# Antibody Fv variants against a DUF1858 protein

The target was a DUF1858 domain-containing protein from Hyphomicrobiales, possibly a single domain of the full protein. Its site combined a largely nonpolar helical surface with neighbouring loops.

Target sequence: MGKQTITLETPMDVVMSRHPEVLPVLLALRIHCVGCPLSAFHSVSDAALEHSRDPEEFHASLMSAIAAAGSR

Starting Fv: VH: QVQLVQSGAEVKKPGSSVKVSCKASGYTFNDHNIEWVRQAPGQGLEWMGIIMPAYGVADYNQRFKGRVTITADESTSTAYMELSSLRSEDTAVYYCARTSPDLGESLDLWGQGTLVTVSS VL: DIVMTQTPLSLSVTPGQPASISCRSSQSLLLYLGVNALHWYLQKPGQSPQLLIYEASNRASGVPDRFSGSGSGTDFTLKISRVEAEDVGVYYCMQATQNPVTFGQGTKLEIK

A model of the two together, with the target as the first chain:
């Protein structure tokens, strides 16, 4: 039993290491955190704002990927 | 054999909506994303947005946000693009295209295009 | 938005002669992993666009080796070593580094 908890404040490197299933979504949204040395310093909210996106919508997209993987 | 087949041409009045379908065959629908691109007569290409069928995630060109909705029906291997509040400037050929992860997220397969004409 | 600028906008070439098309971006297209998110398409008369070159320099399946792509960062070139009649159409570069995805204005290639 695991709770899938990420928040607007979760660092992106933690998001990607904890939930590698988000990587296809990041690529499709053209949010290029993979290989970025700054990903440990940018929250979910920071990444959204750097890419001119609504933080809540971006968070929801990541949660959709996590939910889809959990149902498999 | 691998193809995207779009719905037929439409003539619409200003203020109405149009919904274009894009049926995929010959590959596993959820393995690829679908992107939408339009081309006004005699003009270049303009990106509208993307749907990720595997995740139910869509993203849009801000220029169309509020008027465009992109969806997918996994059971029929079909993507849809709906554009509302049509204006004469929306007259264009609308293309769906498949994103290929193996080819750098390029658009390696395109539908035949759907002409949408908006006139009063 | 990333502005993609193609030159020339029109090109008339004698069959068998080379052609060169430039594409410049307003921002670097080089991703952290060392690839350029720049792709080239050809739209033949009356047809949908088709992929020619992906990630600046890789030919798509079935594309003749007379087509080549080069460049990195903000400056990219598509070359056709020997133009053939089937190469007529409009060539587009496309950046895929950020939303919105944007295209160059197109370069129309004609046979002289």
């Amino acid at each position: 039993m695991g709770k899938q908890t990420i928040t607007l404040e979760t660092p992106m490197d933690v998001v990607m290491s904890r939930h590698p299933e988000v990587l296809p979504v990041l690529l499709a949204l053209r949010i290029h955190c993979v290989g970025c040395p700054l990903s440990a310093f940018h929250s979910v909210s920071d990444a959204a704002l750097e890419h001119s996106r609504d933080p809540e919508e971006f968070h929801a997209s990541l949660m959709s990927a996590i939910a889809a993987a959990g149902s498999r | 054999q691998v193809q995207l087949v779009q719905s037929g041409a439409e003539v619409k009045k200003p203020g109405s909506s149009v919904k274009v379908s894009c049926k995929a065959s010959g590959y596993t629908f959820n393995d690829h994303n679908i992107e939408w691109v339009r081309q006004a007569p005699g003009q270049g290409l303009e990106w509208m947005g993307i749907i990720m069928p595997a995740y139910g995630v869509a993203d849009y060109n801000q220029r169309f946000k509020g008027r465009v909705t992109i969806t997918a029906d996994e059971s029929t291997s079909t993507a849809y693009m709906e554009l509302s509040s049509l204006r004469s400037e929306d007259t264009a050929v609308y293309y769906c295209a498949r994103t290929s992860p193996d080819l750098g997220e390029s658009l390696d397969l395109w539908g035949q295009g759907t002409l949408v004409t908006v006139s009063s | 938005d990333i502005v993609m600028t193609q030159t020339p906008l029109s090109l008339s070439v004698t069959p068998g002669q080379p052609a060169s098309i430039s594409c410049r971006s307003s921002q670097s297209l080089l991703l952290y992993l060392g690839v350029n998110a720049l792709h080239w398409y050809l739209q033949k008369p009356g047809q949908s666009p088709q992929l020619l070159i992906y990630e600046a320099s890789n030919r798509a399946s079935g594309v003749p080796d007379r087509f080549s792509g080069s460049g990195s960062g903000t400056d990219f070139t598509l070359k056709i070593s020997r133009v053939e009649a089937e190469d007529v159409g409009v060539y587009y570069c496309m950046q895929a580094t950020q939303n919105p995805v944007t295209f160059g204005q197109g370069t129309k290639l004609e046979i002289k």

All structures and outcomes here were computed, and none was confirmed by experiment. Residues are numbered sequentially along each chain, without an antibody numbering scheme.

In the starting model, heavy-chain CDR-H2 lay across the target helices, and light-chain CDR-L1 and CDR-L3 met the target loop from R30 to P37. Each variant was compared with the parent sequence, meaning the best design up to that point, and a mutation was carried forward only if it improved on that parent.

## Heavy-chain CDR-H2 and the target helices

Heavy-chain I50→L gave a predicted gain and entered the parent sequence. Both residues rested against target A28, so the contacts did not explain the difference. Leucine branches farther from the backbone than isoleucine and may have fitted the small alanine more comfortably.

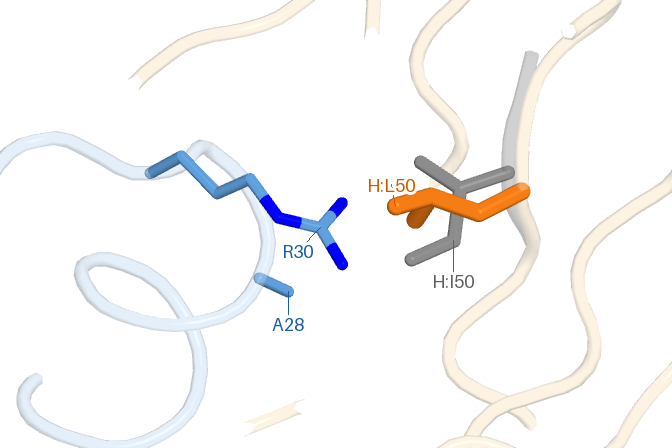
Heavy-chain I50→L, with the old side chain in gray, the new one in orange and target A28 and R30 in blue. In every panel, a dashed line is a polar contact in that particular model; only those that persist from model to model count as bonds in the text.

Heavy-chain A58→T brought a predicted gain and was kept. Alanine had no steady target contact, and threonine only grazed target L29. Elsewhere, heavy-chain Y55 reached target S64 and light-chain L33 reached target V34, which suggested an indirect effect on how the Fv was seated.

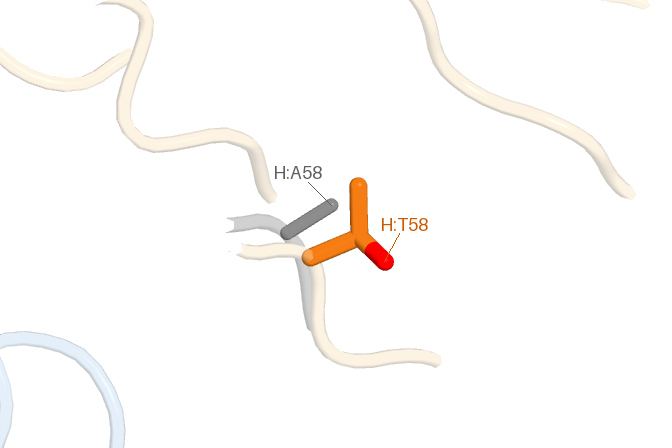
Heavy-chain A58→T, with no target residue near enough to be drawn.

## Both chains around target L27 to R30

Heavy-chain E105→W, in CDR-H3, produced a predicted loss. Glutamate lay against target L27 and made a backbone hydrogen bond to target R30. Tryptophan kept the first contact but lost the bond, perhaps because its bulky ring displaced the loop.

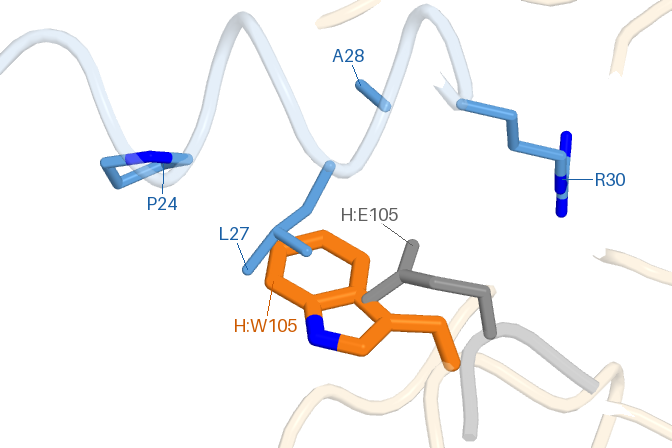
Heavy-chain E105→W beside target P24, L27, A28 and R30.

For light-chain N99→S, in CDR-L3, the result was a predicted loss. Asparagine hydrogen-bonded to the backbone of target A28 and L29, and both bonded to and leaned on target R30. Serine only brushed target L29, R30 and R53. Its short hydroxyl side chain probably could not span the partners that the amide had joined.

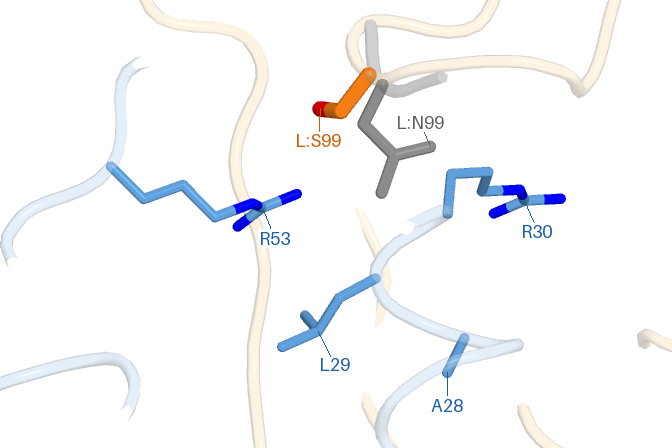
Light-chain N99→S with target A28, L29, R30 and R53.

Heavy-chain L50→Q caused a large predicted loss. Leucine's nonpolar contact with target A28 gave way to a hydrogen bond to that residue's backbone. Heavy-chain A54 and V57 gained contacts with target R72 and V25, respectively, but heavy-chain Y55 left target S64 and A68, and light-chain L33 left target V34. The new bond probably could not repay the cost of burying a polar amide at a nonpolar spot.

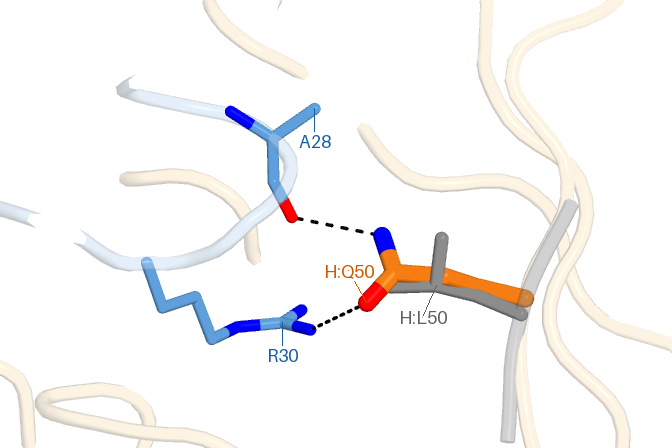
Heavy-chain L50→Q near target A28 and R30.

Heavy-chain T58→V left the prediction about level, so threonine stayed. Valine gave up the faint contact with target L29. Since the two side chains are similar in shape, threonine's hydroxyl seemed unnecessary, and their shared branched form may have been the advantage over alanine.

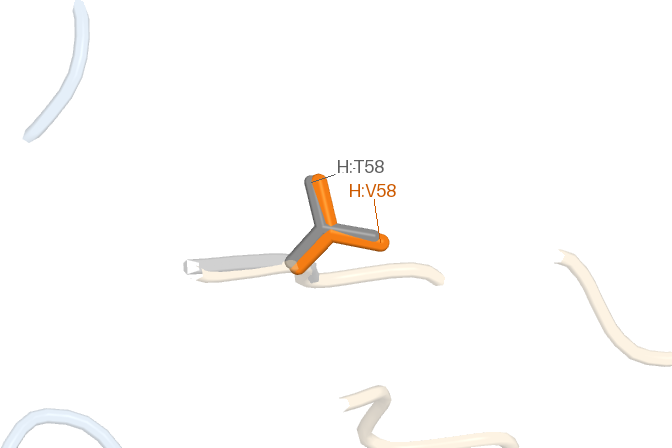
Heavy-chain T58→V, with no target residue within drawing distance.

Light-chain Q98→H led to a large predicted loss. This CDR-L3 glutamine only skimmed target R30, and histidine made no steady contact. Light-chain A96 and N99 gained hydrogen bonds to target R30 and R53, respectively, while heavy-chain L50, Y55 and E105 lost their respective contacts with target A28, S64 and L27. The ring may have reshaped the loop and shifted the target away from the heavy chain.

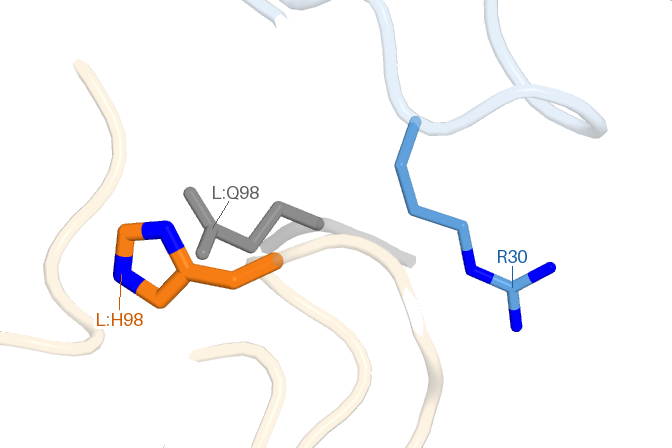
Light-chain Q98→H next to target R30.

## The CDR-L1 and CDR-H2 edges

Light-chain Y32→S made no appreciable difference. Tyrosine covered target G35, C36 and P37, whereas serine made only glancing contacts with target H32, V34, G35 and C36. The aromatic ring apparently contributed less than its contacts implied.

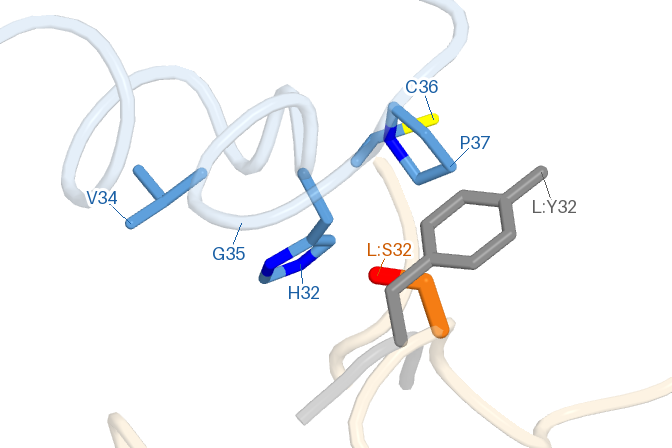
Light-chain Y32→S along target H32, V34, G35, C36 and P37.

Heavy-chain A54→I yielded a predicted gain and joined the parent sequence. Alanine had no steady contact, while isoleucine just reached target R72, and heavy-chain Y55 lost its contact with target S64. These small changes did not account for the gain, although a larger, branched side chain might have steadied CDR-H2.

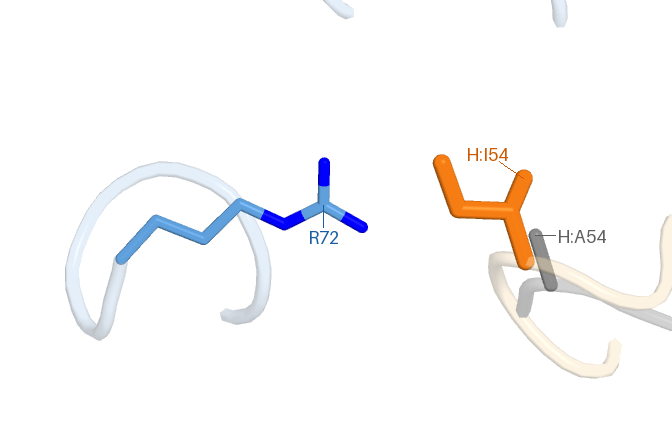
Heavy-chain A54→I near target R72.

## The target helix and turn from P24 to R30

With light-chain N99→V came a large predicted loss. Valine still lay against target R30, but asparagine's hydrogen bonds to target A28, L29 and R30 disappeared, and heavy-chain L50 came off target A28. Together with the serine variant, this suggested that the position needed correctly placed polar groups, which nonpolar bulk could not replace.

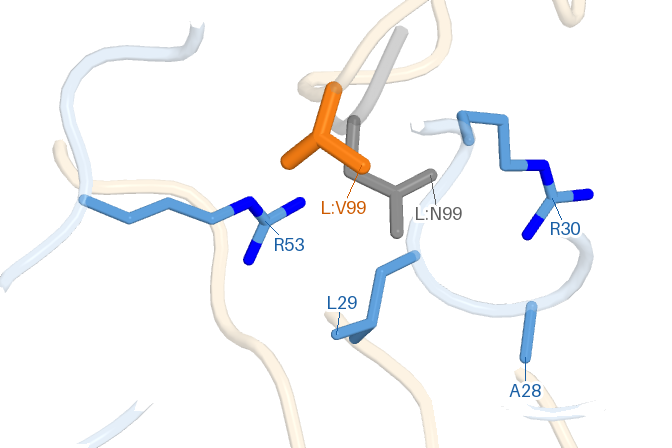
Light-chain N99→V with target A28, L29, R30 and R53.

Heavy-chain E105→L was essentially neutral. Leucine preserved the contact with target L27 and the backbone hydrogen bond to target R30, and also nestled against that arginine. The negative charge therefore looked dispensable. The backbone bond, which glutamate and leucine made and tryptophan did not, tracked the outcomes better.

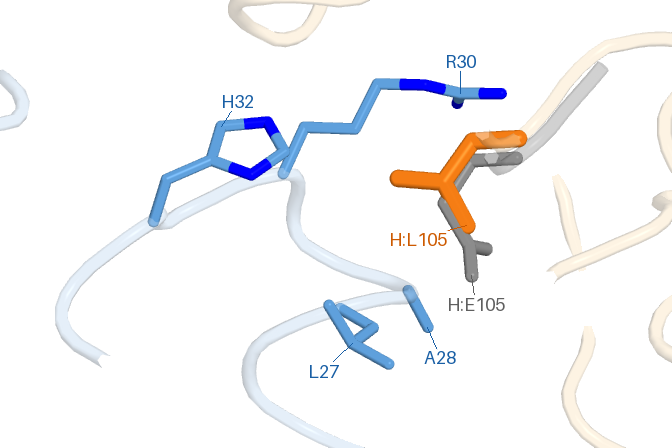
Heavy-chain E105→L beside target L27, A28, R30 and H32.

Heavy-chain M52→V resulted in a predicted loss. Methionine stretched from CDR-H2 across target P24, V25 and A28, while valine scarcely reached P24 and A28. Heavy-chain Y55 picked up contacts with target E21 and P24 without making up the difference. The patch appeared to favor a long, flexible nonpolar side chain.

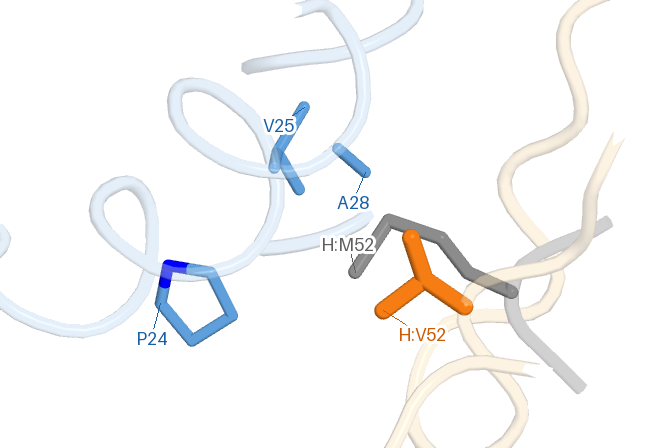
Heavy-chain M52→V with target P24, V25 and A28.

## The light chain along target R30 to P37

After light-chain Y32→F, the prediction was about the same. Phenylalanine stayed against target G35 and C36 but lacked tyrosine's contact with target P37. As with serine, reduced coverage of this loop carried no evident cost.

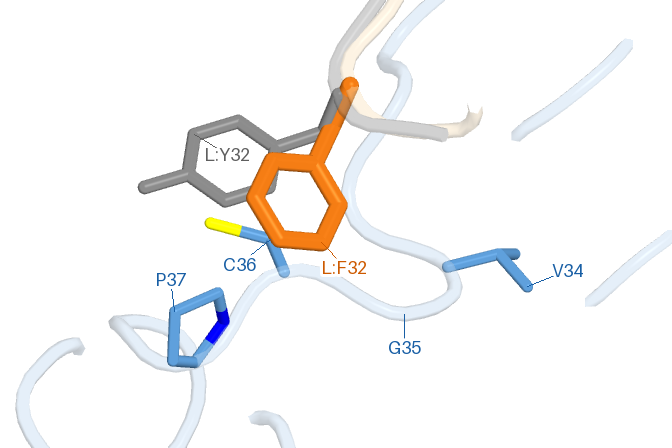
Light-chain Y32→F along target V34, G35, C36 and P37.

Light-chain T97→L, in CDR-L3, gave neither a predicted gain nor a loss. The backbone hydrogen bond to target H32 persisted, consistent with an interaction that did not require threonine's hydroxyl.

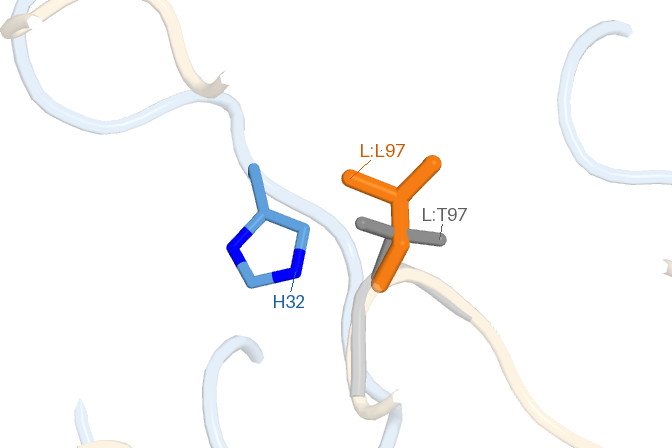
Light-chain T97→L next to target H32.

Light-chain V101→P came out even with the parent sequence. Proline sat against target R30 as valine had, and light-chain N99 added a contact with target L29. Either compact nonpolar residue seemed adequate at this CDR-L3 position, despite proline's more restricted backbone.

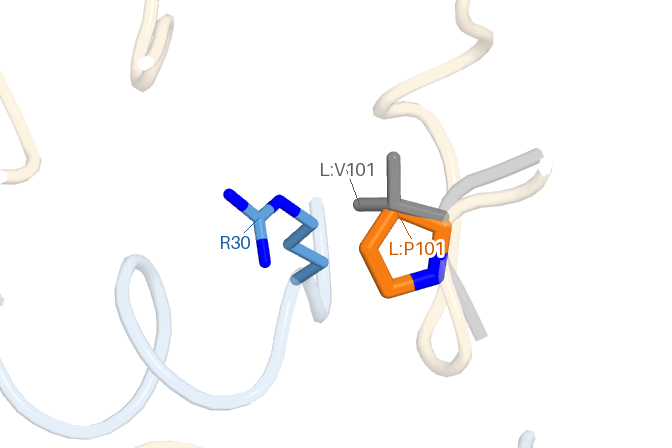
Light-chain V101→P beside target R30.

Light-chain T97→V had no clear predicted effect. Replacing the hydroxyl with a methyl group left the backbone bond to target H32 intact. Light-chain Y32 lost contact with target G35, in a region that had already tolerated change.

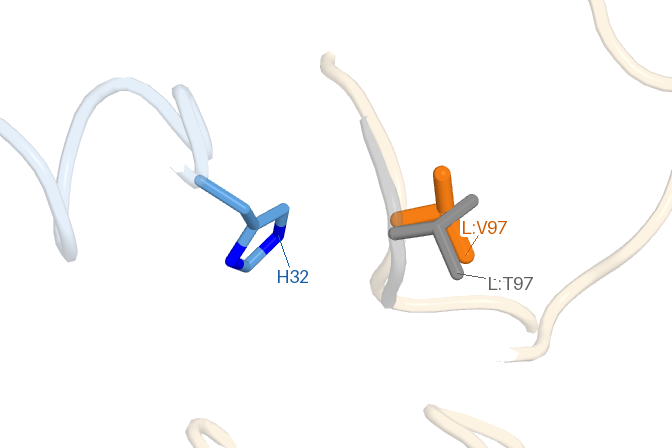
Light-chain T97→V with target H32.

## The target's C-terminal helix and H32

Heavy-chain Y55→S left the prediction largely unchanged. Tyrosine bridged target V25, A65 and A68, while serine contacted only A65, and heavy-chain E105 lost its contact with target L27. The contacts did not explain why so much could be given up without a penalty.

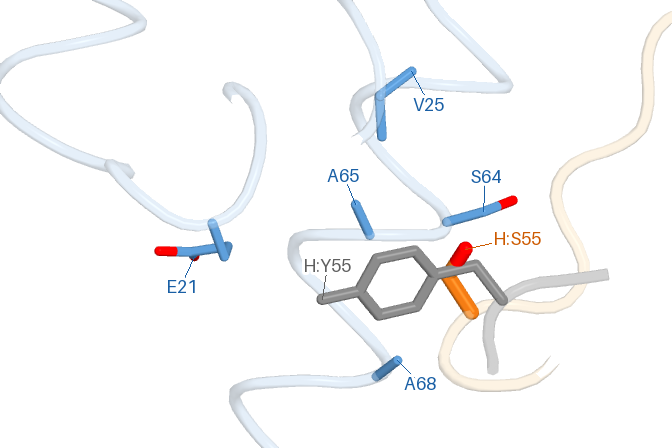
Heavy-chain Y55→S among target E21, V25, S64, A65 and A68.

Light-chain T97→I performed on a par with the parent sequence. Isoleucine retained the backbone bond to target H32, although light-chain A96 lost its own bond to that histidine. Side-chain identity at light-chain position 97 seemed to matter little among the residues tried.

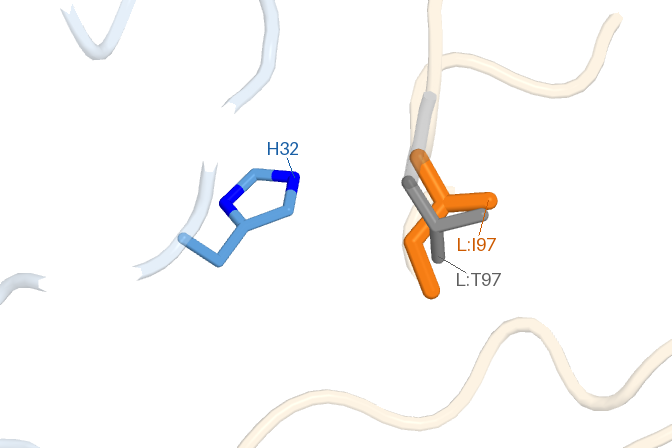
Light-chain T97→I near target H32.

## The whole interface

The best design combined heavy-chain I50→L, A58→T and A54→I with an unchanged light chain. It showed a large predicted gain over the start, and its interface was modelled with confidence.

Final Fv: VH: QVQLVQSGAEVKKPGSSVKVSCKASGYTFNDHNIEWVRQAPGQGLEWMGLIMPIYGVTDYNQRFKGRVTITADESTSTAYMELSSLRSEDTAVYYCARTSPDLGESLDLWGQGTLVTVSS VL: DIVMTQTPLSLSVTPGQPASISCRSSQSLLLYLGVNALHWYLQKPGQSPQLLIYEASNRASGVPDRFSGSGSGTDFTLKISRVEAEDVGVYYCMQATQNPVTFGQGTKLEIK

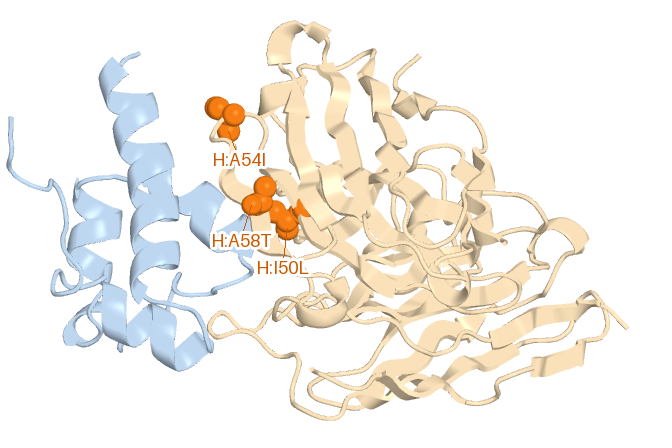
The final complex, with the target in pale blue, the Fv in pale orange and the side chains that differ from the start as orange spheres.

The predictions favored a binder centred on target P24 to R30. The helical part preferred nonpolar side chains of suitable shape and reach, namely leucine at heavy-chain 50 and methionine at heavy-chain 52. The adjoining turn favored the hydrogen-bonding amide of light-chain N99 and a residue at heavy-chain 105, such as glutamate or leucine, that preserved the backbone bond to target R30. Salt bridges from heavy-chain E35 to target R30 and from heavy-chain D59 to target R53 appeared in both the starting and final models, but no variant tested them.

Positions with little direct contact also counted. The predictions preferred isoleucine at heavy-chain 54, threonine or valine at heavy-chain 58, and glutamine at light-chain 98. By contrast, heavy-chain Y55 and light-chain Y32, T97 and V101 tolerated every replacement tried.

The changes to avoid, according to the predictions, were a polar amide at heavy-chain 50, a short branched residue at heavy-chain 52, a bulky ring at heavy-chain 105, histidine at light-chain 98, and replacements that removed the hydrogen bonds of light-chain N99.